# Fitting a nanobody to 4-vinyl reductase 4VR

A glutamate projects from a loop of 4-vinyl reductase 4VR, a protein from Methanococcales, beside a strand edge and a hydrophobic patch. This surface is our nanobody's target. All structures and binding effects here are computed predictions, not laboratory observations.

Target sequence: MAQIPLDILKNTNRPTLGDSINTVLFRIIRFADLEKYLGDGANAVLYASGKKFGESLDLKSVDDVIEFCKDNKIGIVEIVNENPLQVRVYECITCSGLPKMGKTLCHFEGGFIAGCLENIFGKKVQVKETHCAGLGHEYCQFDVKILG

Starting nanobody: QVQLQESGGGLVQAGGSLRLSCAASGGIFSLHNMAWFRQAPGKAREFAAGIRSSGSTIDYEDSVKGRFTISRDNAKNTMYLQMNSLKPEDTAVYYCAATYASRGYELVQGEPYNYWGKGTQVTVSS

The predicted pose of the binder on its target:
Amino acid sequence: MAQIPLDILKNTNRPTLGDSINTVLFRIIRFADLEKYLGDGANAVLYASGKKFGESLDLKSVDDVIEFCKDNKIGIVEIVNENPLQVRVYECITCSGLPKMGKTLCHFEGGFIAGCLENIFGKKVQVKETHCAGLGHEYCQFDVKILG
Amino acid sequence: QVQLQESGGGLVQAGGSLRLSCAASGGIFSLHNMAWFRQAPGKAREFAAGIRSSGSTIDYEDSVKGRFTISRDNAKNTMYLQMNSLKPEDTAVYYCAATYASRGYELVQGEPYNYWGKGTQVTVSS
């Protein structure tokens, strides 16, 4: 199944309303029925979808990932530590401002980071979310394992 | 915990050239923006040149612009500073510095570079 290319998705015709949307609308779509239809598998599907999307962008450097996320208002990405590799995301579009829910929420973003970094490092990457608003934190944070 | 080691310093006559190297180990070099700083005798350490983790977005302090060229080879975990048309006022200890890509390589005092080399002496005789 072919993914719709980003450059096609950018084709819009919204002269009156503009191209911006509220974070709430994104979150309604992200949360409202996805887990209802996918059940326990929703997290894995979100991660896989994010990974495919990240791979499709073919970003060439960590700078490009940081810029892409900021420009598209996905979040503010920071490298926290390199051994182990830890990536933090402030103002995450999915979870920032949400209350504690006893679980991590940013599965798509975790996959996205993995897909981007696989292209950049030329190696397989596993990403695990360790901090999230759903766990009570003020940011998202991910452990990144670079596999040989 | 990238560790940085400079090399390539020495004594050179005015008008000459040197190439400094900054070798990195113990970390993931490609995650870092890099910079060269220099400290002349009796003066504060100051920014000379900076380069982003991708190798793009290169910046130079005005007094070295056109004479110095910064570059990096992420495959070799090494940053370079090619210094041409050297002047006596270029005499300084040159330090390489690294910070995570998200921080930038800023020209500001008190910049938050995480990792520093021990420096290499460059002496330019008249």
């Amino acid at each position: 199944m072919a993914q719709i290319p980003l450059d096609i998705l950018k084709n819009t015709n919204r002269p009156t309303l503009g191209d911006s949307i509220n974070t709430v609308l994104f979150r309604i779509i992200r949360f409202a029925d996805l887990e209802k239809y996918l059940g326990d598998g929703a997290n894995a599907v979100l991660y896989a979808s994010g990974k495919k999307f990240g791979e499709s962008l073919d970003l060439k450097s960590v700078d490009d990932v940081i810029e892409f996320c900021k420009d598209n208002k996905i979040g503010i990405v920071e490298i926290v530590n390199e051994n182990p590799l830890q990536v933090r995301v402030y103002e995450c579009i999915t979870c920032s401002g949400l209350p504690k829910m006893g679980k991590t929420l940013c599965h798509f973003e975790g996959g996205f980071i993995a897909g981007c970094l696989e292209n950049i490092f030329g190696k397989k990457v596993q990403v695990k979310e360790t901090h999230c608003a759903g766990l009570g934190h003020e940011y998202c944070q991910f452990d990144v394992k670079i596999l040989g | 915990q990238v560790q940085l080691q400079e090399s390539g310093g020495g004594l050179v006559q005015a008008g000459g050239s040197l190439r400094l190297s900054c070798a990195a180990s113990g970390g993931i070099f490609s995650l870092h923006n890099m910079a060269w700083f220099r400290q002349a005798p009796g003066k504060a350490r100051e920014f000379a040149a900076g380069i982003r983790s991708s190798g793009s977005t290169i910046d130079y302090e005005d007094s070295v612009k056109g004479r110095f060229t910064i570059s990096r080879d992420n495959a070799k975990n090494t940053m370079y500073l090619q210094m041409n048309s050297l002047k006596p006022e270029d005499t300084a200890v040159y330090y390489c510095a690294a910070t995570y890509a998200s921080r930038g390589y800023e020209l500001v005092q008190g910049e938050p570079y995480n990792y520093w080399g021990k420096g290499t002496q460059v002496t330019v005789s008249s």

Numbering runs sequentially along each chain, without an antibody scheme. The glutamate, target E82, initially hydrogen-bonds with binder V2, I28, H32 and Y100. Each nanobody mutant is built from, and compared with, the incumbent, the best design so far.

## 1. Positions 31, 52 and 102

Changing L to M at position 31, R to D at 52 and S to N at 102 is predicted to destabilize the complex. The mutant has no reliable pose to inspect. Binder R52 forms a salt bridge with target D63, so an aspartate may turn attraction into repulsion. The starting design remains the incumbent.

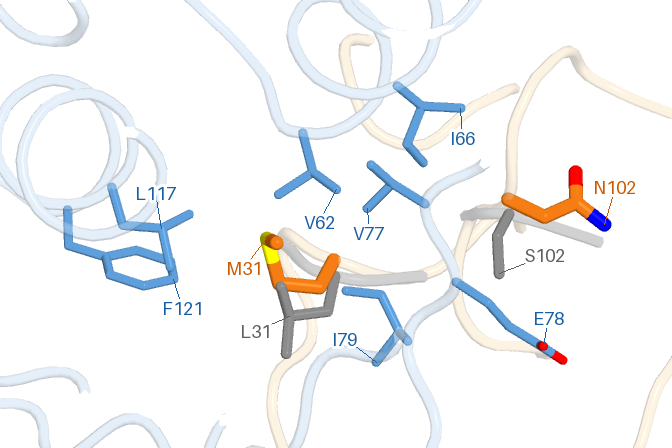
L to M at 31 and S to N at 102, overlaid on the earlier pose, with old side chains gray, new ones orange and target residues, including V62, E78 and F121, blue. Only one of the repeated predictions is pictured each time, with dashes for its possible hydrogen bonds; the description keeps to bonds found in a majority of the models.

## 2. Positions 52, 54 and 100

With R to H at position 52, S to M at 54 and Y to V at 100, predicted binding is weaker. The pose is uncertain, but a mostly neutral histidine is a poor partner for target D63, and valine probably cannot cover target I79, N81 and E82 as tyrosine does.

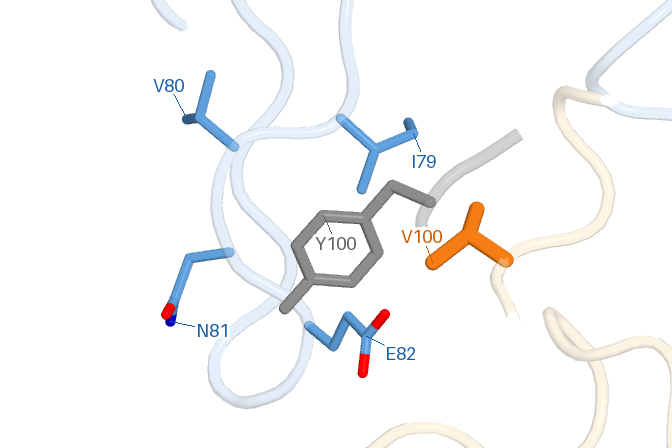
Y to V at 100, beside target I79, V80, N81 and E82.

## 3. Positions 30 and 102

The mutant carrying S to Q at position 30 and S to G at 102 is predicted to bind more tightly. The longer glutamine rests against target F121, which serine only grazes, while binder L31 shifts from F121 to target E82. Glycine gives up serine's hydrogen bond to target I79, but binder A101 now pairs with that residue backbone to backbone, perhaps helped by a more flexible loop. Both mutations are kept.

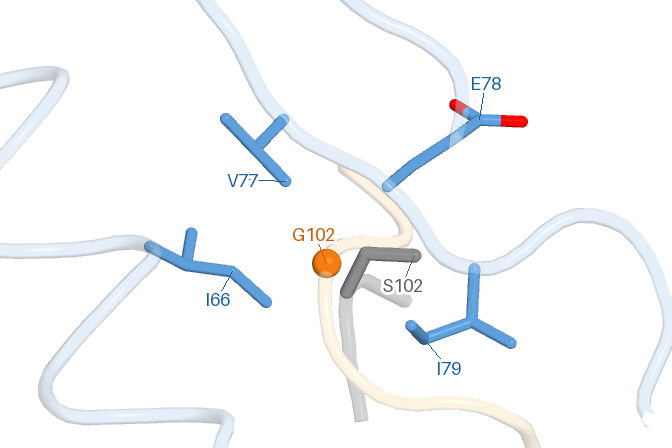
S to G at 102, near target I66, V77, E78 and I79.

## 4. Positions 53 and 104

Combining S to T at position 53 with G to F at 104 is predicted to be advantageous. Threonine retains serine's hydrogen bond to the backbone of target D63 and adds further bonding and packing there. Binder A101 also meets target V62. The phenylalanine finds no lasting partner, so threonine is the likelier contributor, though it is not tested alone. Both enter the incumbent.

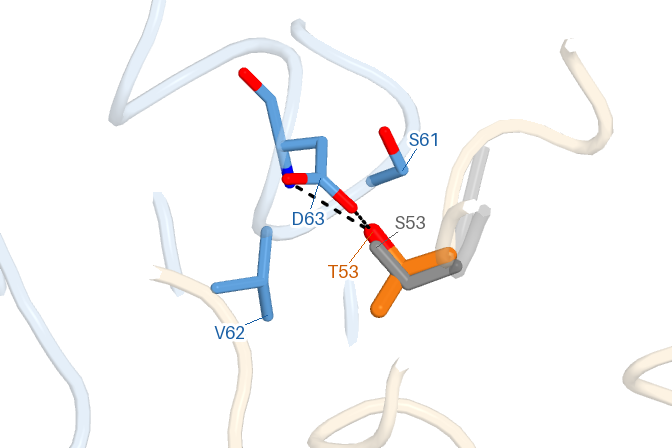
S to T at 53, beside target S61, V62 and D63.

## 5. Positions 28 and 53

After I to N at position 28 and T to N at 53, the nanobody is predicted to bind worse. Binder N28 keeps the backbone bond to target E82 but loses isoleucine's packing against target F121. Since binder N53 still engages target D63, the lost hydrophobic contact is a plausible cause. Neither mutation is kept.

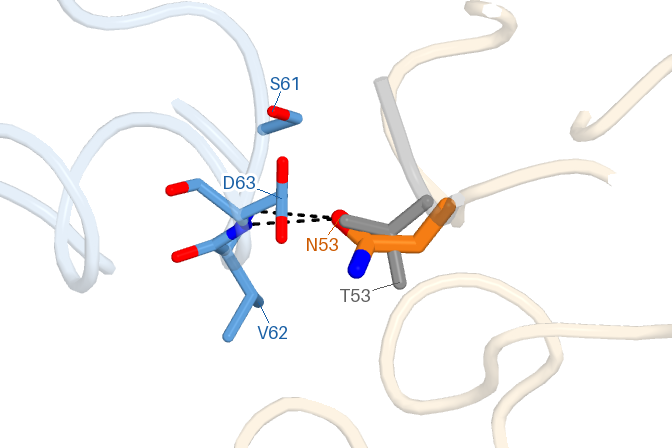
T to N at 53, beside target S61, V62 and D63.

## 6. Positions 99, 103 and 105

Together, T to G at position 99, R to Y at 103 and Y to F at 105 are predicted to stabilize the complex greatly. Binder R103 hydrogen-bonds to the backbone of target V80. Tyrosine instead lies against target I66, K70 and I76, while its backbone bonds to target V77 and E78. Neighbouring binder F104 now reaches I76 too.

An aromatic ring suits these isoleucines and the lysine's hydrocarbon stem, and may hold CDR3 along the strand. Binder G99 and F105 make no persistent target contact, but could shape the loop. All three mutations carry forward.

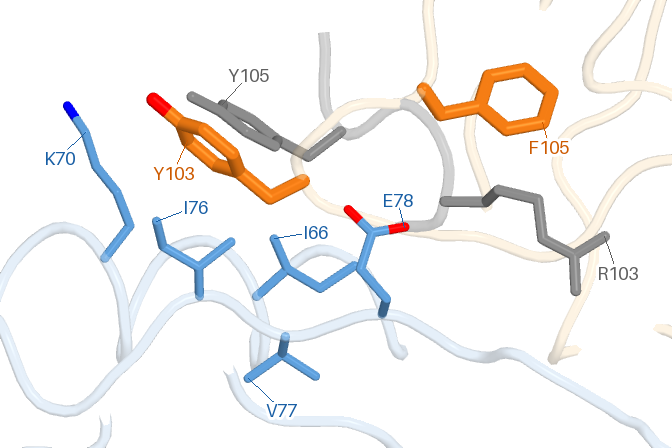
R to Y at 103 and Y to F at 105, with the old binder overlaid on the new pose, near target I66, K70 and I76.

## 7. Positions 33 and 104

Pairing N to P at position 33 with F to R at 104 is predicted to be highly damaging. Arginine gains a salt bridge to target E78 but abandons the ring's contacts with target I76 and Y90. Binder R52 also loses its bridge to target D63, and proline may distort CDR1. The new charge pair apparently cannot repay these losses, and the incumbent stays.

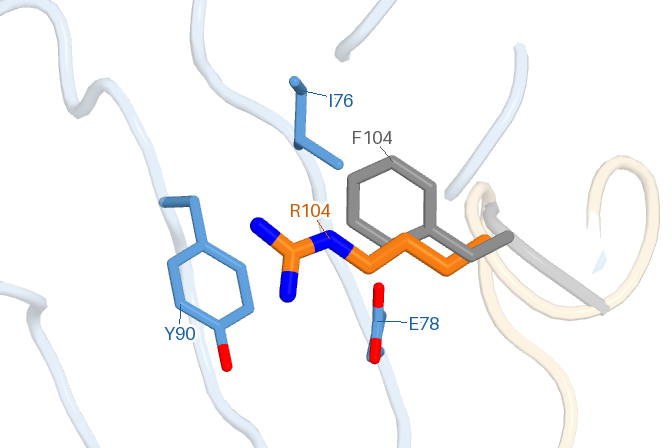
F to R at 104, beside target I76, E78 and Y90.

## 8. Positions 31 and 101

With L to H at position 31 and A to H at 101, predicted binding is much weaker. No dependable pose emerges. In the incumbent, binder L31 nestles among target I79, E82, L85 and F121, while binder A101 sits against target V62. Polar rings probably fit these largely hydrophobic spaces poorly.

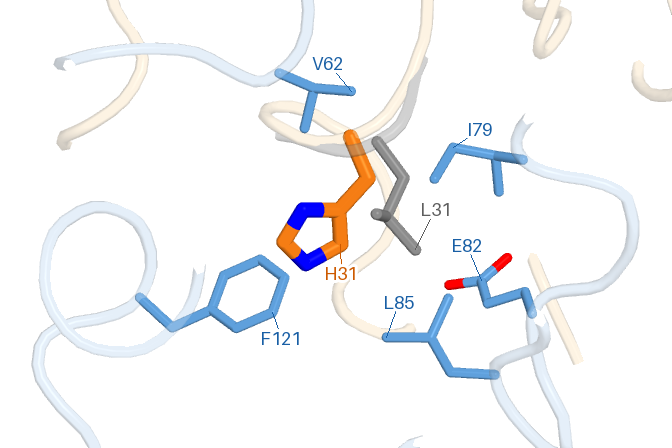
L to H at 31, overlaid on the earlier pose, among target I79, L85 and F121.

## 9. Positions 33 and 103

Mutating N to A at position 33 and Y to I at 103 is predicted to destabilize the complex. Alanine loses only a glancing contact with target D63. Isoleucine still meets target I66 and K70 but misses I76, and CDR3 loses backbone bonds to target V77, E78 and I79. Hydrophobicity alone seems insufficient to keep the loop aligned.

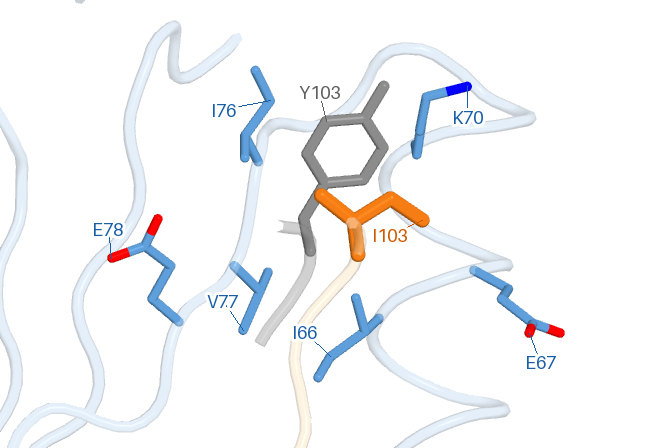
Y to I at 103, near target I66, K70, I76 and V77.

## 10. Positions 31 and 103

A mutant with L to Y at position 31 and Y to F at 103 is predicted to bind far worse. It cannot be placed with confidence. Tyrosine may overfill the leucine's niche beside target L85 and F121, although a cost from removing the hydroxyl of binder Y103 cannot be excluded.

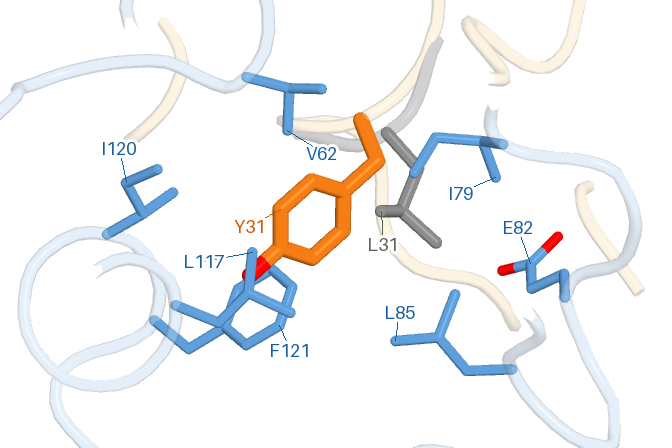
L to Y at 31, overlaid on the earlier pose, among target V62, L85, I120 and F121.

## 11. Positions 28 and 31

Introducing I to P at position 28 and L to H at 31 makes predicted binding much weaker. The pose is unresolved. Proline lacks an amide hydrogen, which could cost binder position 28 its backbone bond to target E82, while histidine again brings polarity to the hydrophobic patch.

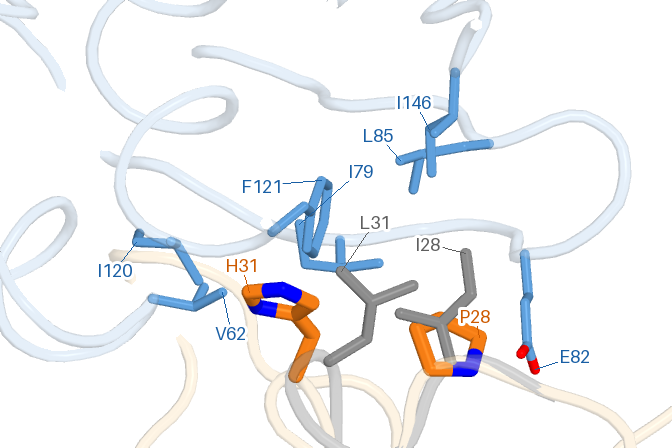
I to P at 28 and L to H at 31, overlaid on the earlier pose, near target E82, L85 and F121.

## 12. Positions 31, 100 and 101

The combination of L to P at position 31, Y to D at 100 and A to N at 101 is predicted to be severely damaging. All three original residues contact target I79, and aspartate would put negative charge near target E82. Without a trustworthy pose, lost packing and repulsion remain only possible explanations.

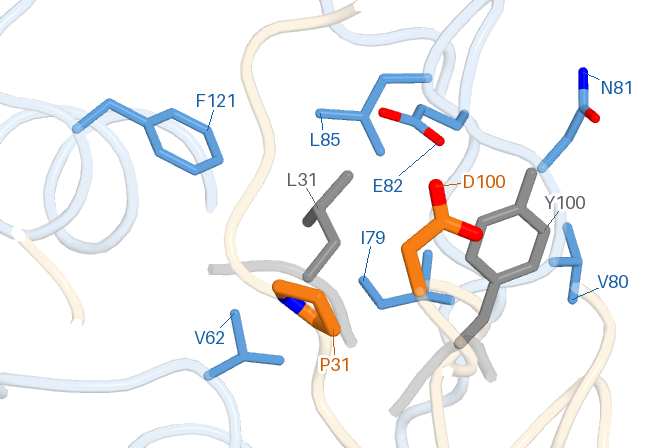
L to P at 31 and Y to D at 100, overlaid on the earlier pose, near target I79, E82 and F121.

## 13. Positions 100, 103 and 104

Given Y to W at position 100, Y to G at 103 and F to L at 104, the nanobody is predicted to bind far more weakly. Tryptophan preserves packing from target I79 to E82 but loses the hydrogen bond to the E82 backbone. Glycine keeps only the backbone pairing with target V77, and leucine only the contact with target I76. The pattern suggests that backbone pairing needs side-chain support.

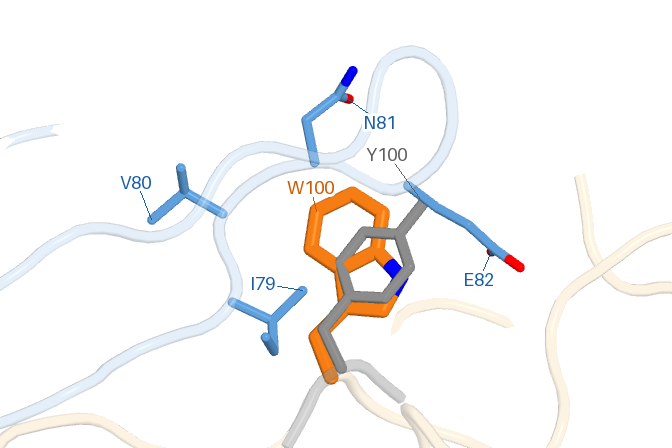
Y to W at 100, beside target I79, V80, N81 and E82.

## 14. Positions 53, 54 and 103

Changing T to K at position 53, S to V at 54 and Y to M at 103 is predicted to destabilize the complex sharply. No convincing pose results. Despite its complementary charge, lysine may be too long to reproduce threonine's close bonds with target D63, and methionine lacks the flat ring that covers target I66, K70 and I76.

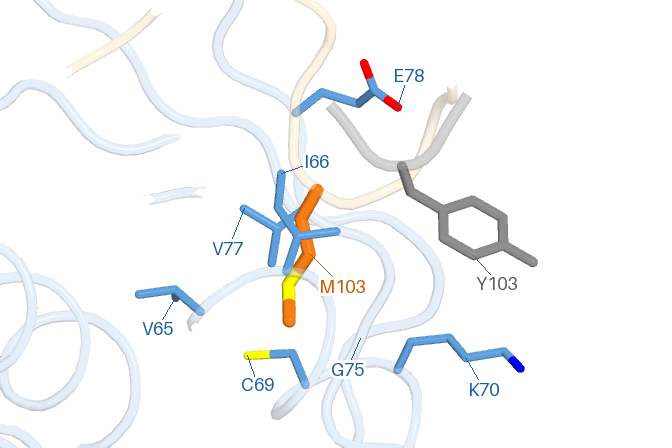
Y to M at 103, overlaid on the earlier pose, near target I66, K70 and V77.

## 15. Positions 53 and 101

With T to N at position 53 and A to L at 101, the mutant is predicted to bind much worse. Asparagine still bonds to target D63, but leucine loses alanine's contacts with target V62 and I79, and binder Y103 parts from target I76 and V77. Added bulk probably pushes CDR3 off the strand, outweighing new contacts with target E82 and I146.

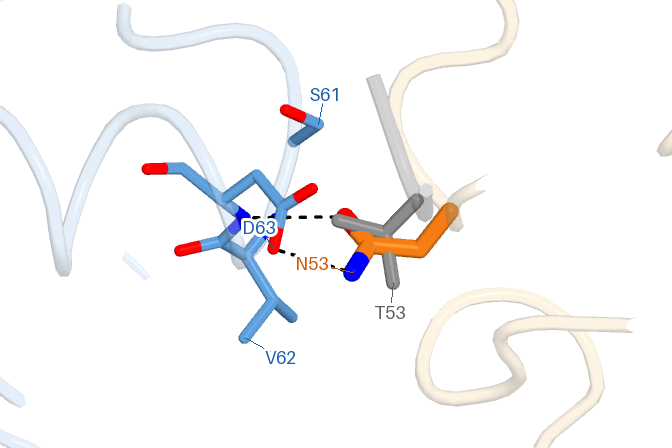
T to N at 53, beside target S61, V62 and D63.

## What the target wants

The best design is mutant 6, predicted to bind far more tightly than the start, with a confidently modelled interface. It carries the new residues Q30, T53, G99, G102, Y103, F104 and F105.

Final nanobody: QVQLQESGGGLVQAGGSLRLSCAASGGIFQLHNMAWFRQAPGKAREFAAGIRTSGSTIDYEDSVKGRFTISRDNAKNTMYLQMNSLKPEDTAVYYCAAGYAGYFFELVQGEPYNYWGKGTQVTVSS

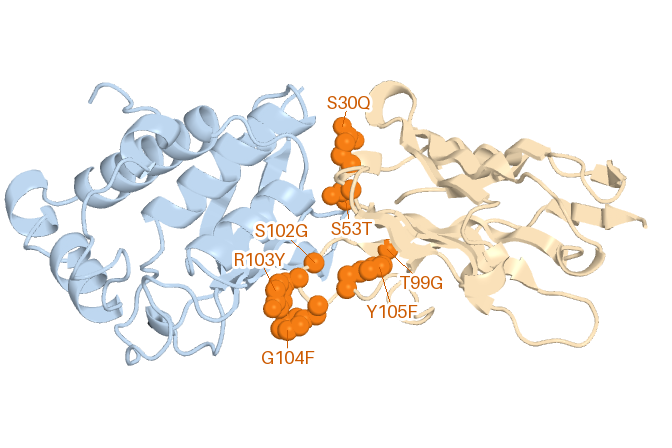
The final complex, with the target pale blue, the binder pale orange and side chains that differ from the start as orange spheres.

In CDR1, the predictions favor aliphatic I28 and L31 against the hydrophobic patch around target F121, with Q30 alongside, while binder H32 and the I28 backbone bond to target E82. In CDR2, they favor positive R52 and compact, polar T53 facing target D63.

Along the target strand, they favor a CDR3 that combines backbone hydrogen bonds with aromatic packing: tyrosine at 100, small residues at 101 and 102, tyrosine at 103 and phenylalanine at 104.

They disfavor polar, aromatic or proline replacements at binder position 31, acids facing target D63 or E82, bulk at binder position 101, and loss of the contacting CDR3 rings. Because every mutant combines mutations, these preferences for individual positions remain inferences.